# A minibinder against the helical face of a Frankiaceae phosphatase

The surface covered by this minibinder lay mostly along one helix of a putative phosphatase from Frankiaceae, where arginines were interspersed with threonine, alanine and leucine. Beside it lay a loop proline and a second patch bearing a valine and acidic side chains.

Target sequence: MLFLDFDGVICDAFTECAVVAWHGYRPAPPGAAPTLDGAVLPDRFVADFRRIRPYARTLGGFLVAHHPDAGTVDSQEGYDRLFAAFEPADVADFERRATAVRTRLRLSSPRRWLDVHQVYPQVGVAMARHHGRVVVVTAKDAVSAGEILAHHGLRGHVAEIIGDCADKPAAINAARERSGRPDRVLFVDDNLDNVLGAVRAGVPSRWARWGYHTAEHVRRAGAESVSPIELAELAGLTV

Starting binder, 79 residues: MIKFDPDERNEVIADLLRQFLKENGKGISFFDSDDMDDDDYLKLLEFLKKKLGVSPTRATNYLLDFWDSGKAAEYLRRR

Predicted structure:
Amino acid sequence: MLFLDFDGVICDAFTECAVVAWHGYRPAPPGAAPTLDGAVLPDRFVADFRRIRPYARTLGGFLVAHHPDAGTVDSQEGYDRLFAAFEPADVADFERRATAVRTRLRLSSPRRWLDVHQVYPQVGVAMARHHGRVVVVTAKDAVSAGEILAHHGLRGHVAEIIGDCADKPAAINAARERSGRPDRVLFVDDNLDNVLGAVRAGVPSRWARWGYHTAEHVRRAGAESVSPIELAELAGLTV
Amino acid sequence: MIKFDPDERNEVIADLLRQFLKENGKGISFFDSDDMDDDDYLKLLEFLKKKLGVSPTRATNYLLDFWDSGKAAEYLRRR
Repeated sequence: MLFLDFDGVICDAFTECAVVAWHGYRPAPPGAAPTLDGAVLPDRFVADFRRIRPYARTLGGFLVAHHPDAGTVDSQEGYDRLFAAFEPADVADFERRATAVRTRLRLSSPRRWLDVHQVYPQVGVAMARHHGRVVVVTAKDAVSAGEILAHHGLRGHVAEIIGDCADKPAAINAARERSGRPDRVLFVDDNLDNVLGAVRAGVPSRWARWGYHTAEHVRRAGAESVSPIELAELAGLTV
Repeated sequence: MIKFDPDERNEVIADLLRQFLKENGKGISFFDSDDMDDDDYLKLLEFLKKKLGVSPTRATNYLLDFWDSGKAAEYLRRR
């Protein structure tokens, strides 16, 4: 059985996340309605968002991209320090407003919203090789993940979507039991902490090298003996 | 989470949308134009969260299903 994270493993949602983080910020710049065209975003903001995205765990955490020192982030500790500088009420307000922007875009431009979620090259090959034995394990809601997969013709390969997942190792081990304890299991996630936690819970896991990460994550993976996997290797693998 | 069949769910959604419009002094055309700004969407999500007890993401999924039904205008006009 092949267990896959969604964001940063199957699908690149960078542009959608940057758009909602930009338009959700207050005080709002005057003028235009939100758009899914990432080219309208200031180059400085896109650079800051790209730098912090690998460290952010929640939509509210994207607020750090608006911090004046966002361009200095080069570690989880540096990110966490900037995040802690925001008042919890300001984080909650940002999250609500970014969510409302997302709702507006999903309702006004549903096909474009699906289009901006791009499947990584060759991930479809890996999913097809595991047809009916792919389980998606994601913090994202299962409905959105399912719609994005269907939009790309990949939903039919997926046996189960475990959405809104707070404890990936527990969810994976429960799914293993429901499936009659398959001889071979692999979990793939682009988040090092998720990979390390899953390995500690007895889930064979590898770190997706094509997802959201920094040079600091590469060094840390080496130091912690995390098993990386490249996209071409995933496409040739049979679990 | 609402576990109704799609028609029953969409009738519930339509009733709530009519109530939202009434409370804000708006007609049905409010949803068909670019009259709704980001603050209006925030108010709508907070209204639906309060009425349905669901997350903003779940409320959005219900709204998407409602509009994708092909019957949104019919539901809204017919009580």

The binder's second helix lay across target Arg96 to Leu107, and its third reached from the same stretch toward target Asp141 and Val143. All structures and binding outcomes were computed, not measured. Each mutant was compared with the parent sequence, meaning the best design up to that point. Substitutions always refer to the binder.

## Glu46→Asp + Arg58→Glu

Binder Glu46, in helix 2, grazed target Arg96, while Arg58, in helix 3, had no lasting contact. The pair made predicted binding much weaker. Asp46 formed a salt bridge with Arg96, but binder Asp38 lost its packing against target Pro34 and Arg104. The new ion pair was evidently not enough, though neither substitution could be blamed alone.

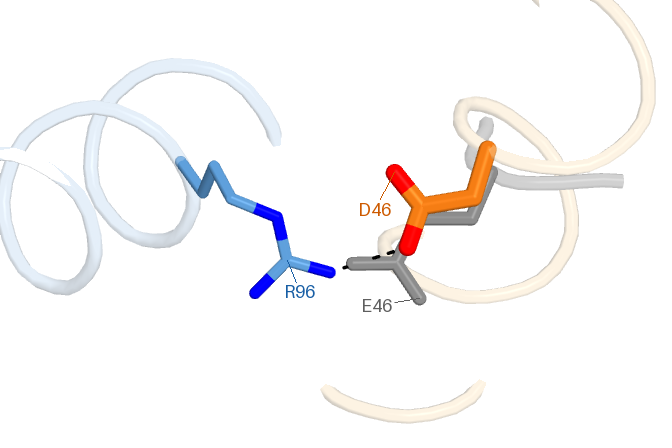
Glu46→Asp near target Arg96, with the old side chain gray, the new one orange and target residues blue. Only one of the repeated predictions is pictured each time, with dashes for its possible hydrogen bonds; the description keeps to bonds found in a majority of the models.

## Thr60→Ser

Thr60, in helix 3, hydrogen-bonded to target Thr103 and packed against both it and Arg106. Predicted binding fell far below that of the parent sequence, and the mutant could not be placed reliably. Serine keeps the hydroxyl but lacks the methyl group, whose packing may have mattered in this particular background.

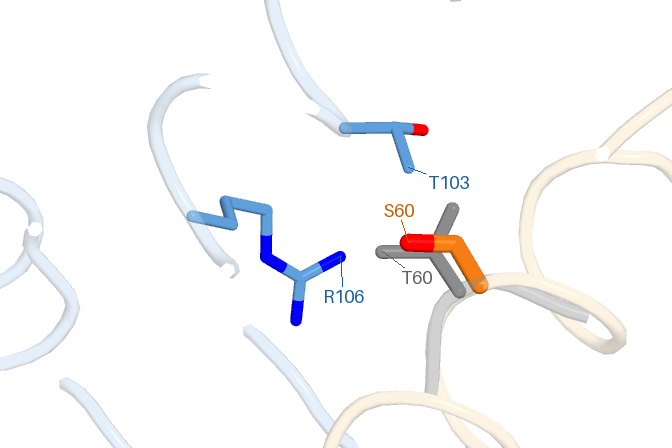
Thr60→Ser overlaid on the earlier pose, with target Thr103 and Arg106.

## Met36→Asn + Tyr41→Arg

Met36, in a loop, brushed target Arg104, and Tyr41, in helix 2, rested on Arg104 and Leu107. With both replaced, the target was predicted to be engaged far less well. No dependable arrangement emerged. Exchanging an aromatic ring for a positive charge beside Arg104 was a plausible, unisolated cause.

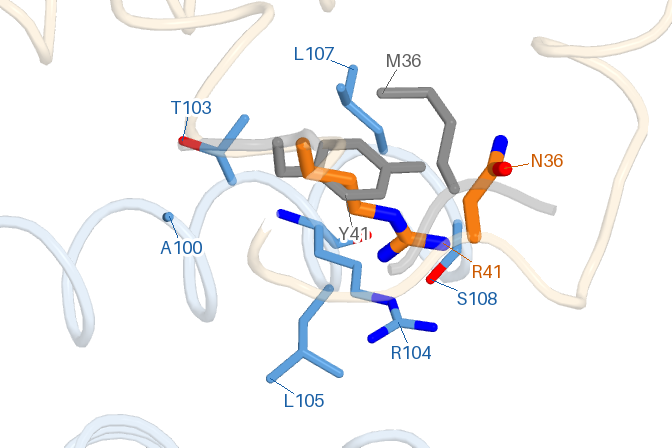
Met36→Asn + Tyr41→Arg overlaid on the earlier pose, near target Arg104 and Leu107.

## Asp7→Glu + Asp68→Asn

Neither Asp7, in helix 1, nor Asp68, in helix 3, touched the target consistently. The mutant complex was predicted to be tighter, and this became the parent sequence. The new residues made no steady contacts either, but binder Asp65 no longer sat close to target Glu147. Reduced repulsion may have helped, although the contacts offered no firm explanation.

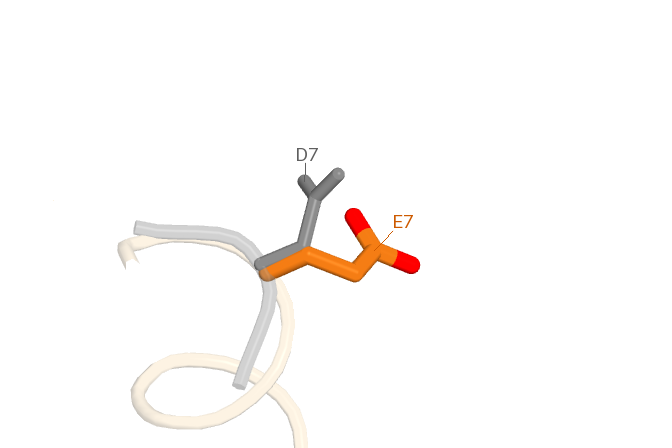
Asp7→Glu, with no target residue near enough to draw.

## Asp38→Pro + Trp67→Phe

Asp38, in helix 2, formed a salt bridge with target Arg104 and packed against it and Pro34. Trp67, in helix 3, only skimmed target Leu107. These substitutions greatly weakened predicted binding and left the binder's position uncertain. Proline cannot pair with arginine, which suggested a cause without clearing Phe67.

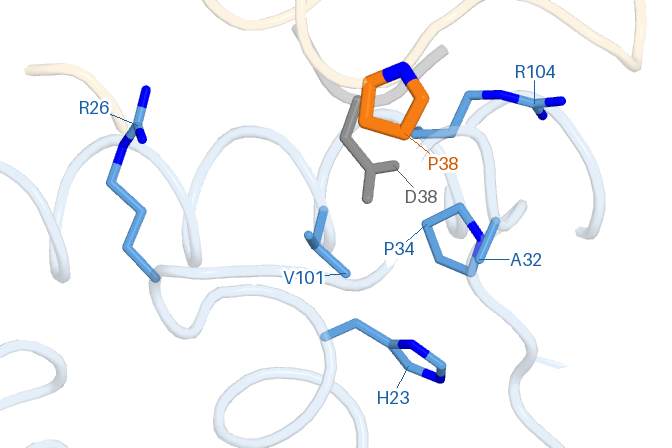
Asp38→Pro near target Arg26, Pro34 and Arg104.

## Tyr41→Met + Asn61→Arg

Tyr41 lay on target Arg104 and Leu107, while Asn61, in helix 3, hydrogen-bonded to Arg106 and Asp141 and touched Val143. Computed binding went down relative to the parent sequence. Met41 packed on Ala100, Thr103 and Arg104 but missed Leu107. Arg61 gained salt bridges to Asp141 and Glu147 and a hydrogen bond to Ser144, yet brought positive charge close to Arg106. That repulsion, or the missing ring, may have outweighed the gains.

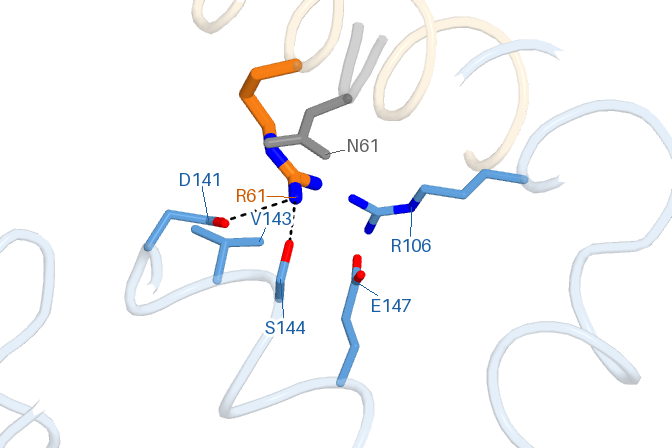
Asn61→Arg among target Arg106, Asp141, Val143, Ser144 and Glu147.

## Pro56→Ile

Pro56, in helix 3, packed against target Thr99. With isoleucine in place, modelled engagement was far poorer, and no convincing complex was found. The compact ring may have suited the space, or helped shape the helix, in a way a branched chain could not.

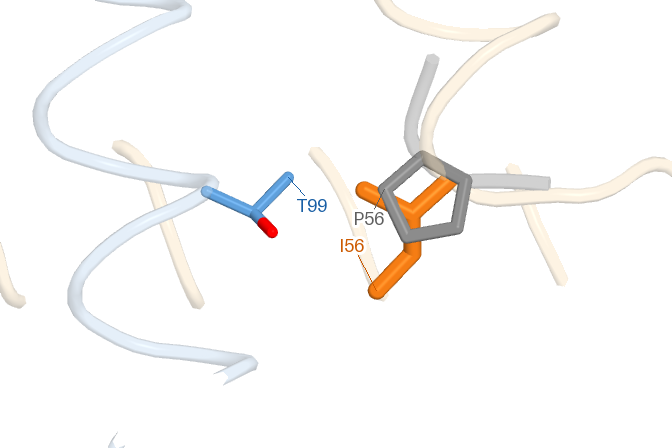
Pro56→Ile beside target Thr99.

## Asp37→Ala

Asp37, in the loop before helix 2, made only glancing contact with target Arg104. The alanine mutant was predicted to bind much less tightly and had no well-defined placement. So slight a contact hardly explained this. Aspartate often caps the start of a helix, and may have done so here.

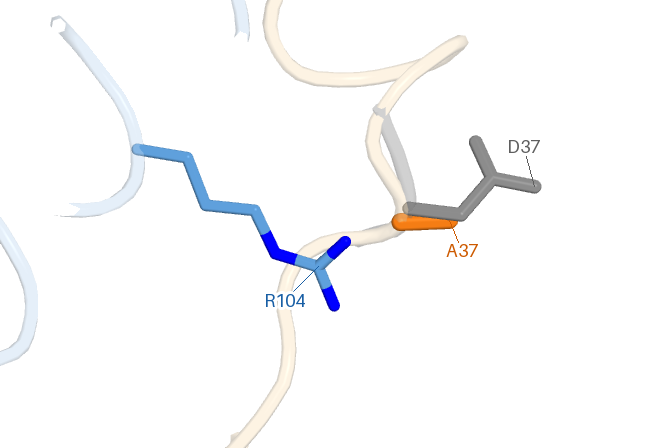
Asp37→Ala overlaid on the earlier pose, with target Arg104.

## Asp38→Gly

Asp38 paired with target Arg104 and leaned on Pro34. Glycine made predicted binding far weaker, with no trustworthy pose. This single substitution showed the position's importance, probably through the salt bridge, though added backbone flexibility could also have contributed.

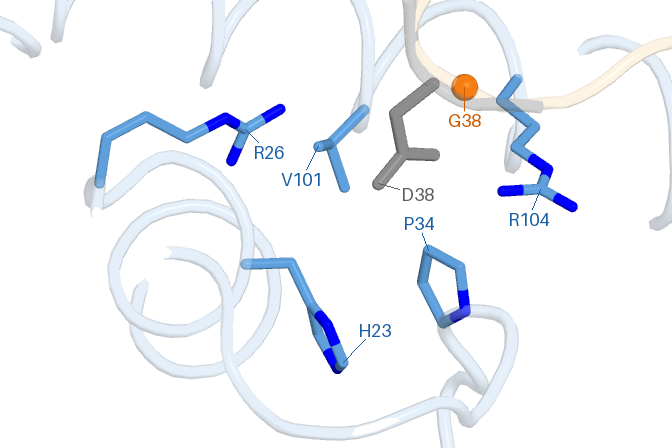
Asp38→Gly overlaid on the earlier pose, near target Arg26, Pro34 and Arg104.

## Asp37→Glu + Glu46→Leu

Asp37 and Glu46 lay at the fringes of target Arg104 and Arg96, respectively. Predicted binding dropped steeply. Both replacements remained peripheral, but binder Met36 lost a backbone hydrogen bond to Arg104, Asp39 a salt bridge to Arg26, and Leu42 its packing on Arg97. Glutamate caps helices less well than aspartate, which would fit the alanine result, but Leu46 could equally have been responsible.

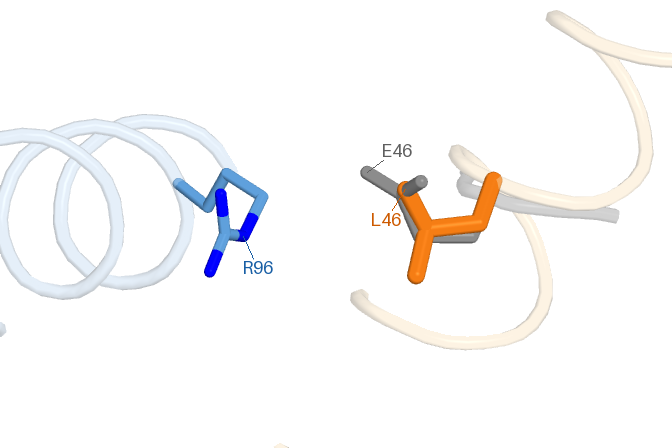
Glu46→Leu near target Arg96.

## Tyr41→Glu + Asn61→Ala

Tyr41 covered target Arg104 and Leu107, and Asn61 linked Arg106 and Asp141. With these substitutions, the target was expected to be held far less well, and the binder's placement was unresolved. An acid near Arg104 apparently could not compensate for losing both the ring and the amide.

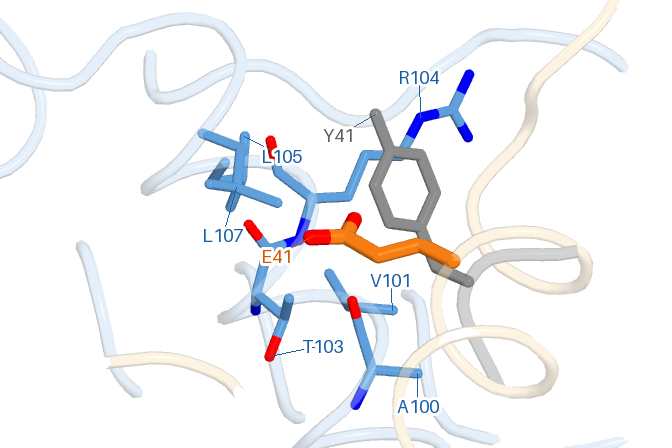
Tyr41→Glu overlaid on the earlier pose, near target Thr103, Arg104 and Leu107.

## Leu42→Val + Trp67→Leu

Leu42, in helix 2, packed on target Arg96, Arg97 and Ala100, while Trp67 scarcely reached Leu107. The mutant was predicted to bind more tightly and became the parent sequence. Val42 kept Arg97 and Ala100, Leu67 packed against Leu107, and binder Tyr41 gained Ala100, although Asp39 lost its bridge to Arg26. The smaller side chains may together have allowed a closer fit.

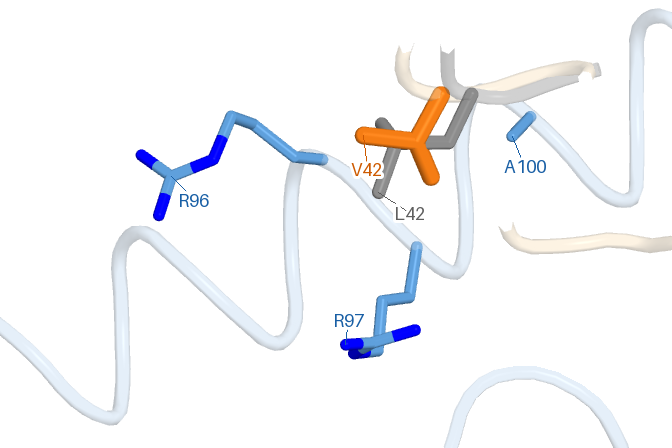
Leu42→Val beside target Arg96, Arg97 and Ala100.

## Thr60→Ser + Leu64→Val

Thr60 hydrogen-bonded to target Thr103 and packed on it and Arg106. Leu64, also in helix 3, contacted Arg106 and Leu107. The pair made no appreciable difference to predicted binding, and the parent sequence was kept. Ser60 retained the hydrogen bond without the packing, and Val64 kept both partners. Binder Arg58 gained a salt bridge to target Asp164, while Pro56 left Thr99. The earlier cost of Ser60 thus seemed to depend on the surrounding sequence.

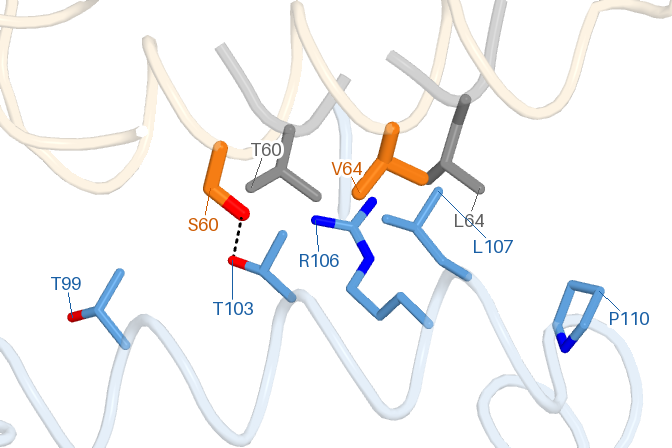
Thr60→Ser + Leu64→Val near target Thr103, Arg106 and Leu107.

## Ser33→Pro

Ser33, in a loop, had no persistent contact with the target. Predicted binding rose, and the proline mutant became the parent sequence. Pro33 packed against target Leu107, probably adding nonpolar contact while stiffening the loop. Binder Asp65 again approached target Glu147, so that repulsion did not preclude a gain.

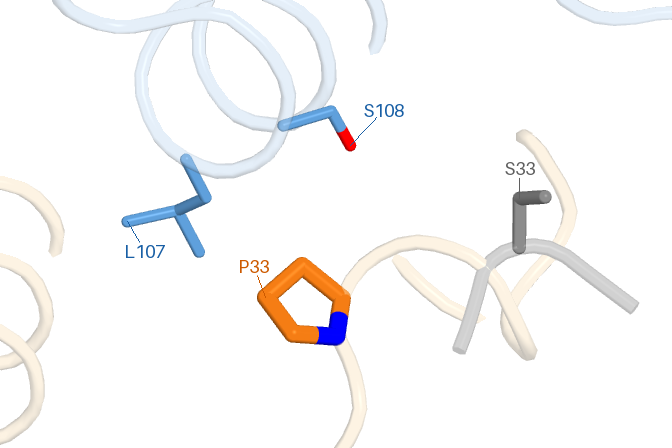
Ser33→Pro near target Leu107 and Ser108, with the old binder overlaid on the new pose.

## Leu64→Val

Leu64 rested on target Arg106 and Leu107. With valine there, the target was engaged about as well in the prediction, and the parent sequence stayed. Val64 kept both contacts, suggesting that either aliphatic side chain sufficed. Elsewhere, binder Asp38 gained packing on Arg104 and Pro56 lost it on Thr99.

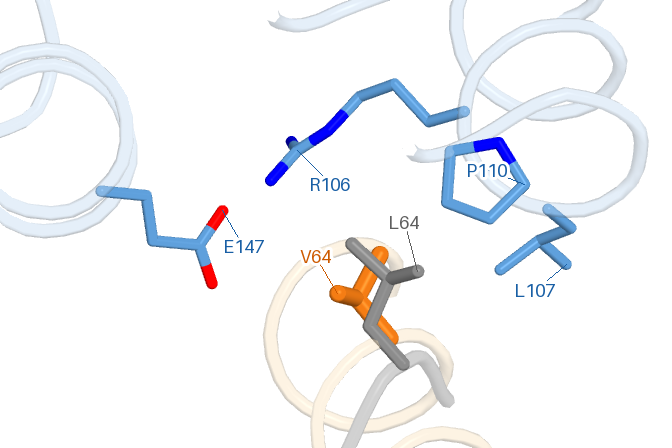
Leu64→Val beside target Arg106 and Leu107.

## Asp38→Ile + Glu46→Asp

Asp38 bridged to target Arg104 and touched Pro34, while Glu46 just reached Arg96. The mutant complex was predicted to be far less tight. Ile38 packed widely, on Pro34, Arg97, Ala100, Val101 and Arg104, but could form no salt bridge, and Asp46 stayed marginal. Broader packing seemed no substitute for the charge, although Asp46 had also appeared in an earlier weakened mutant.

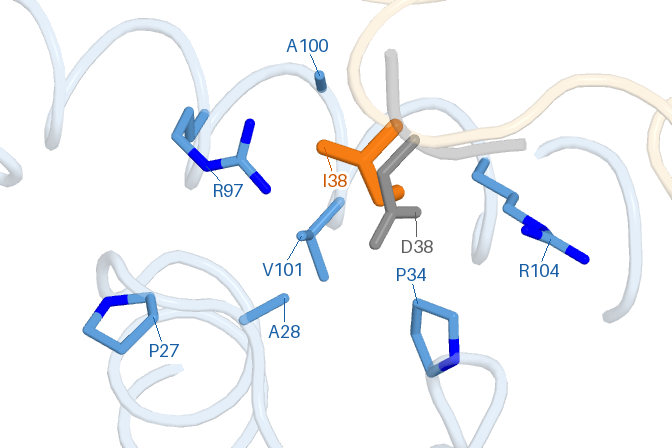
Asp38→Ile among target Pro34, Arg97, Ala100, Val101 and Arg104.

## The resulting design

The best design was the Ser33→Pro mutant, which also carried Asp7→Glu + Asp68→Asn and Leu42→Val + Trp67→Leu. It had a confidently modelled interface and was predicted to bind far better than the starting binder.

Final sequence: MIKFDPEERNEVIADLLRQFLKENGKGISFFDPDDMDDDDYVKLLEFLKKKLGVSPTRATNYLLDFLNSGKAAEYLRRR

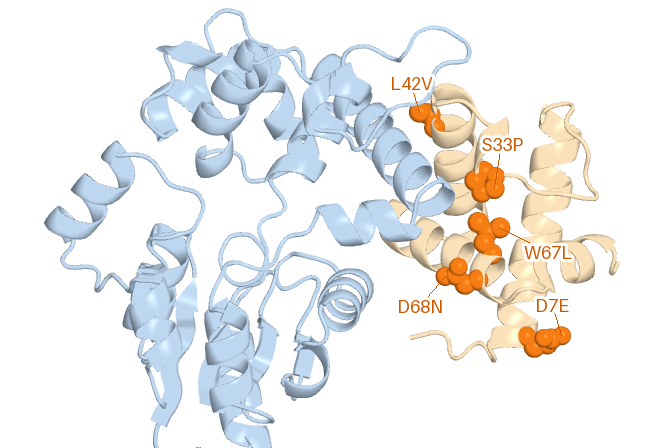
The final complex, with the target pale blue, the binder pale orange and side chains changed from the start as orange spheres.

## What the target favored

The predictions favored acids facing the target's arginines, with binder Asp38 on Arg104 and, though never varied, Asp39 on Arg97. They also favored nonpolar cover for target Leu107, supplied by binder Pro33, Tyr41, Leu63, Leu67 and either leucine or valine at position 64. Binder Val42 and Leu45 packed over target Ala100, and Pro56 against Thr99.

The favored polar contacts came from a hydroxyl at binder position 60, most safely threonine, for target Thr103, and from the neutral amide of Asn61 between target Arg106 and Asp141.

The predictions argued against removing the acid at binder position 38 or replacing Asp37 or Pro56. They also discouraged changing Glu46, Tyr41 or Asn61, although those were only tested in pairs. Extra salt bridges or broader packing did not by themselves ensure stronger predicted binding.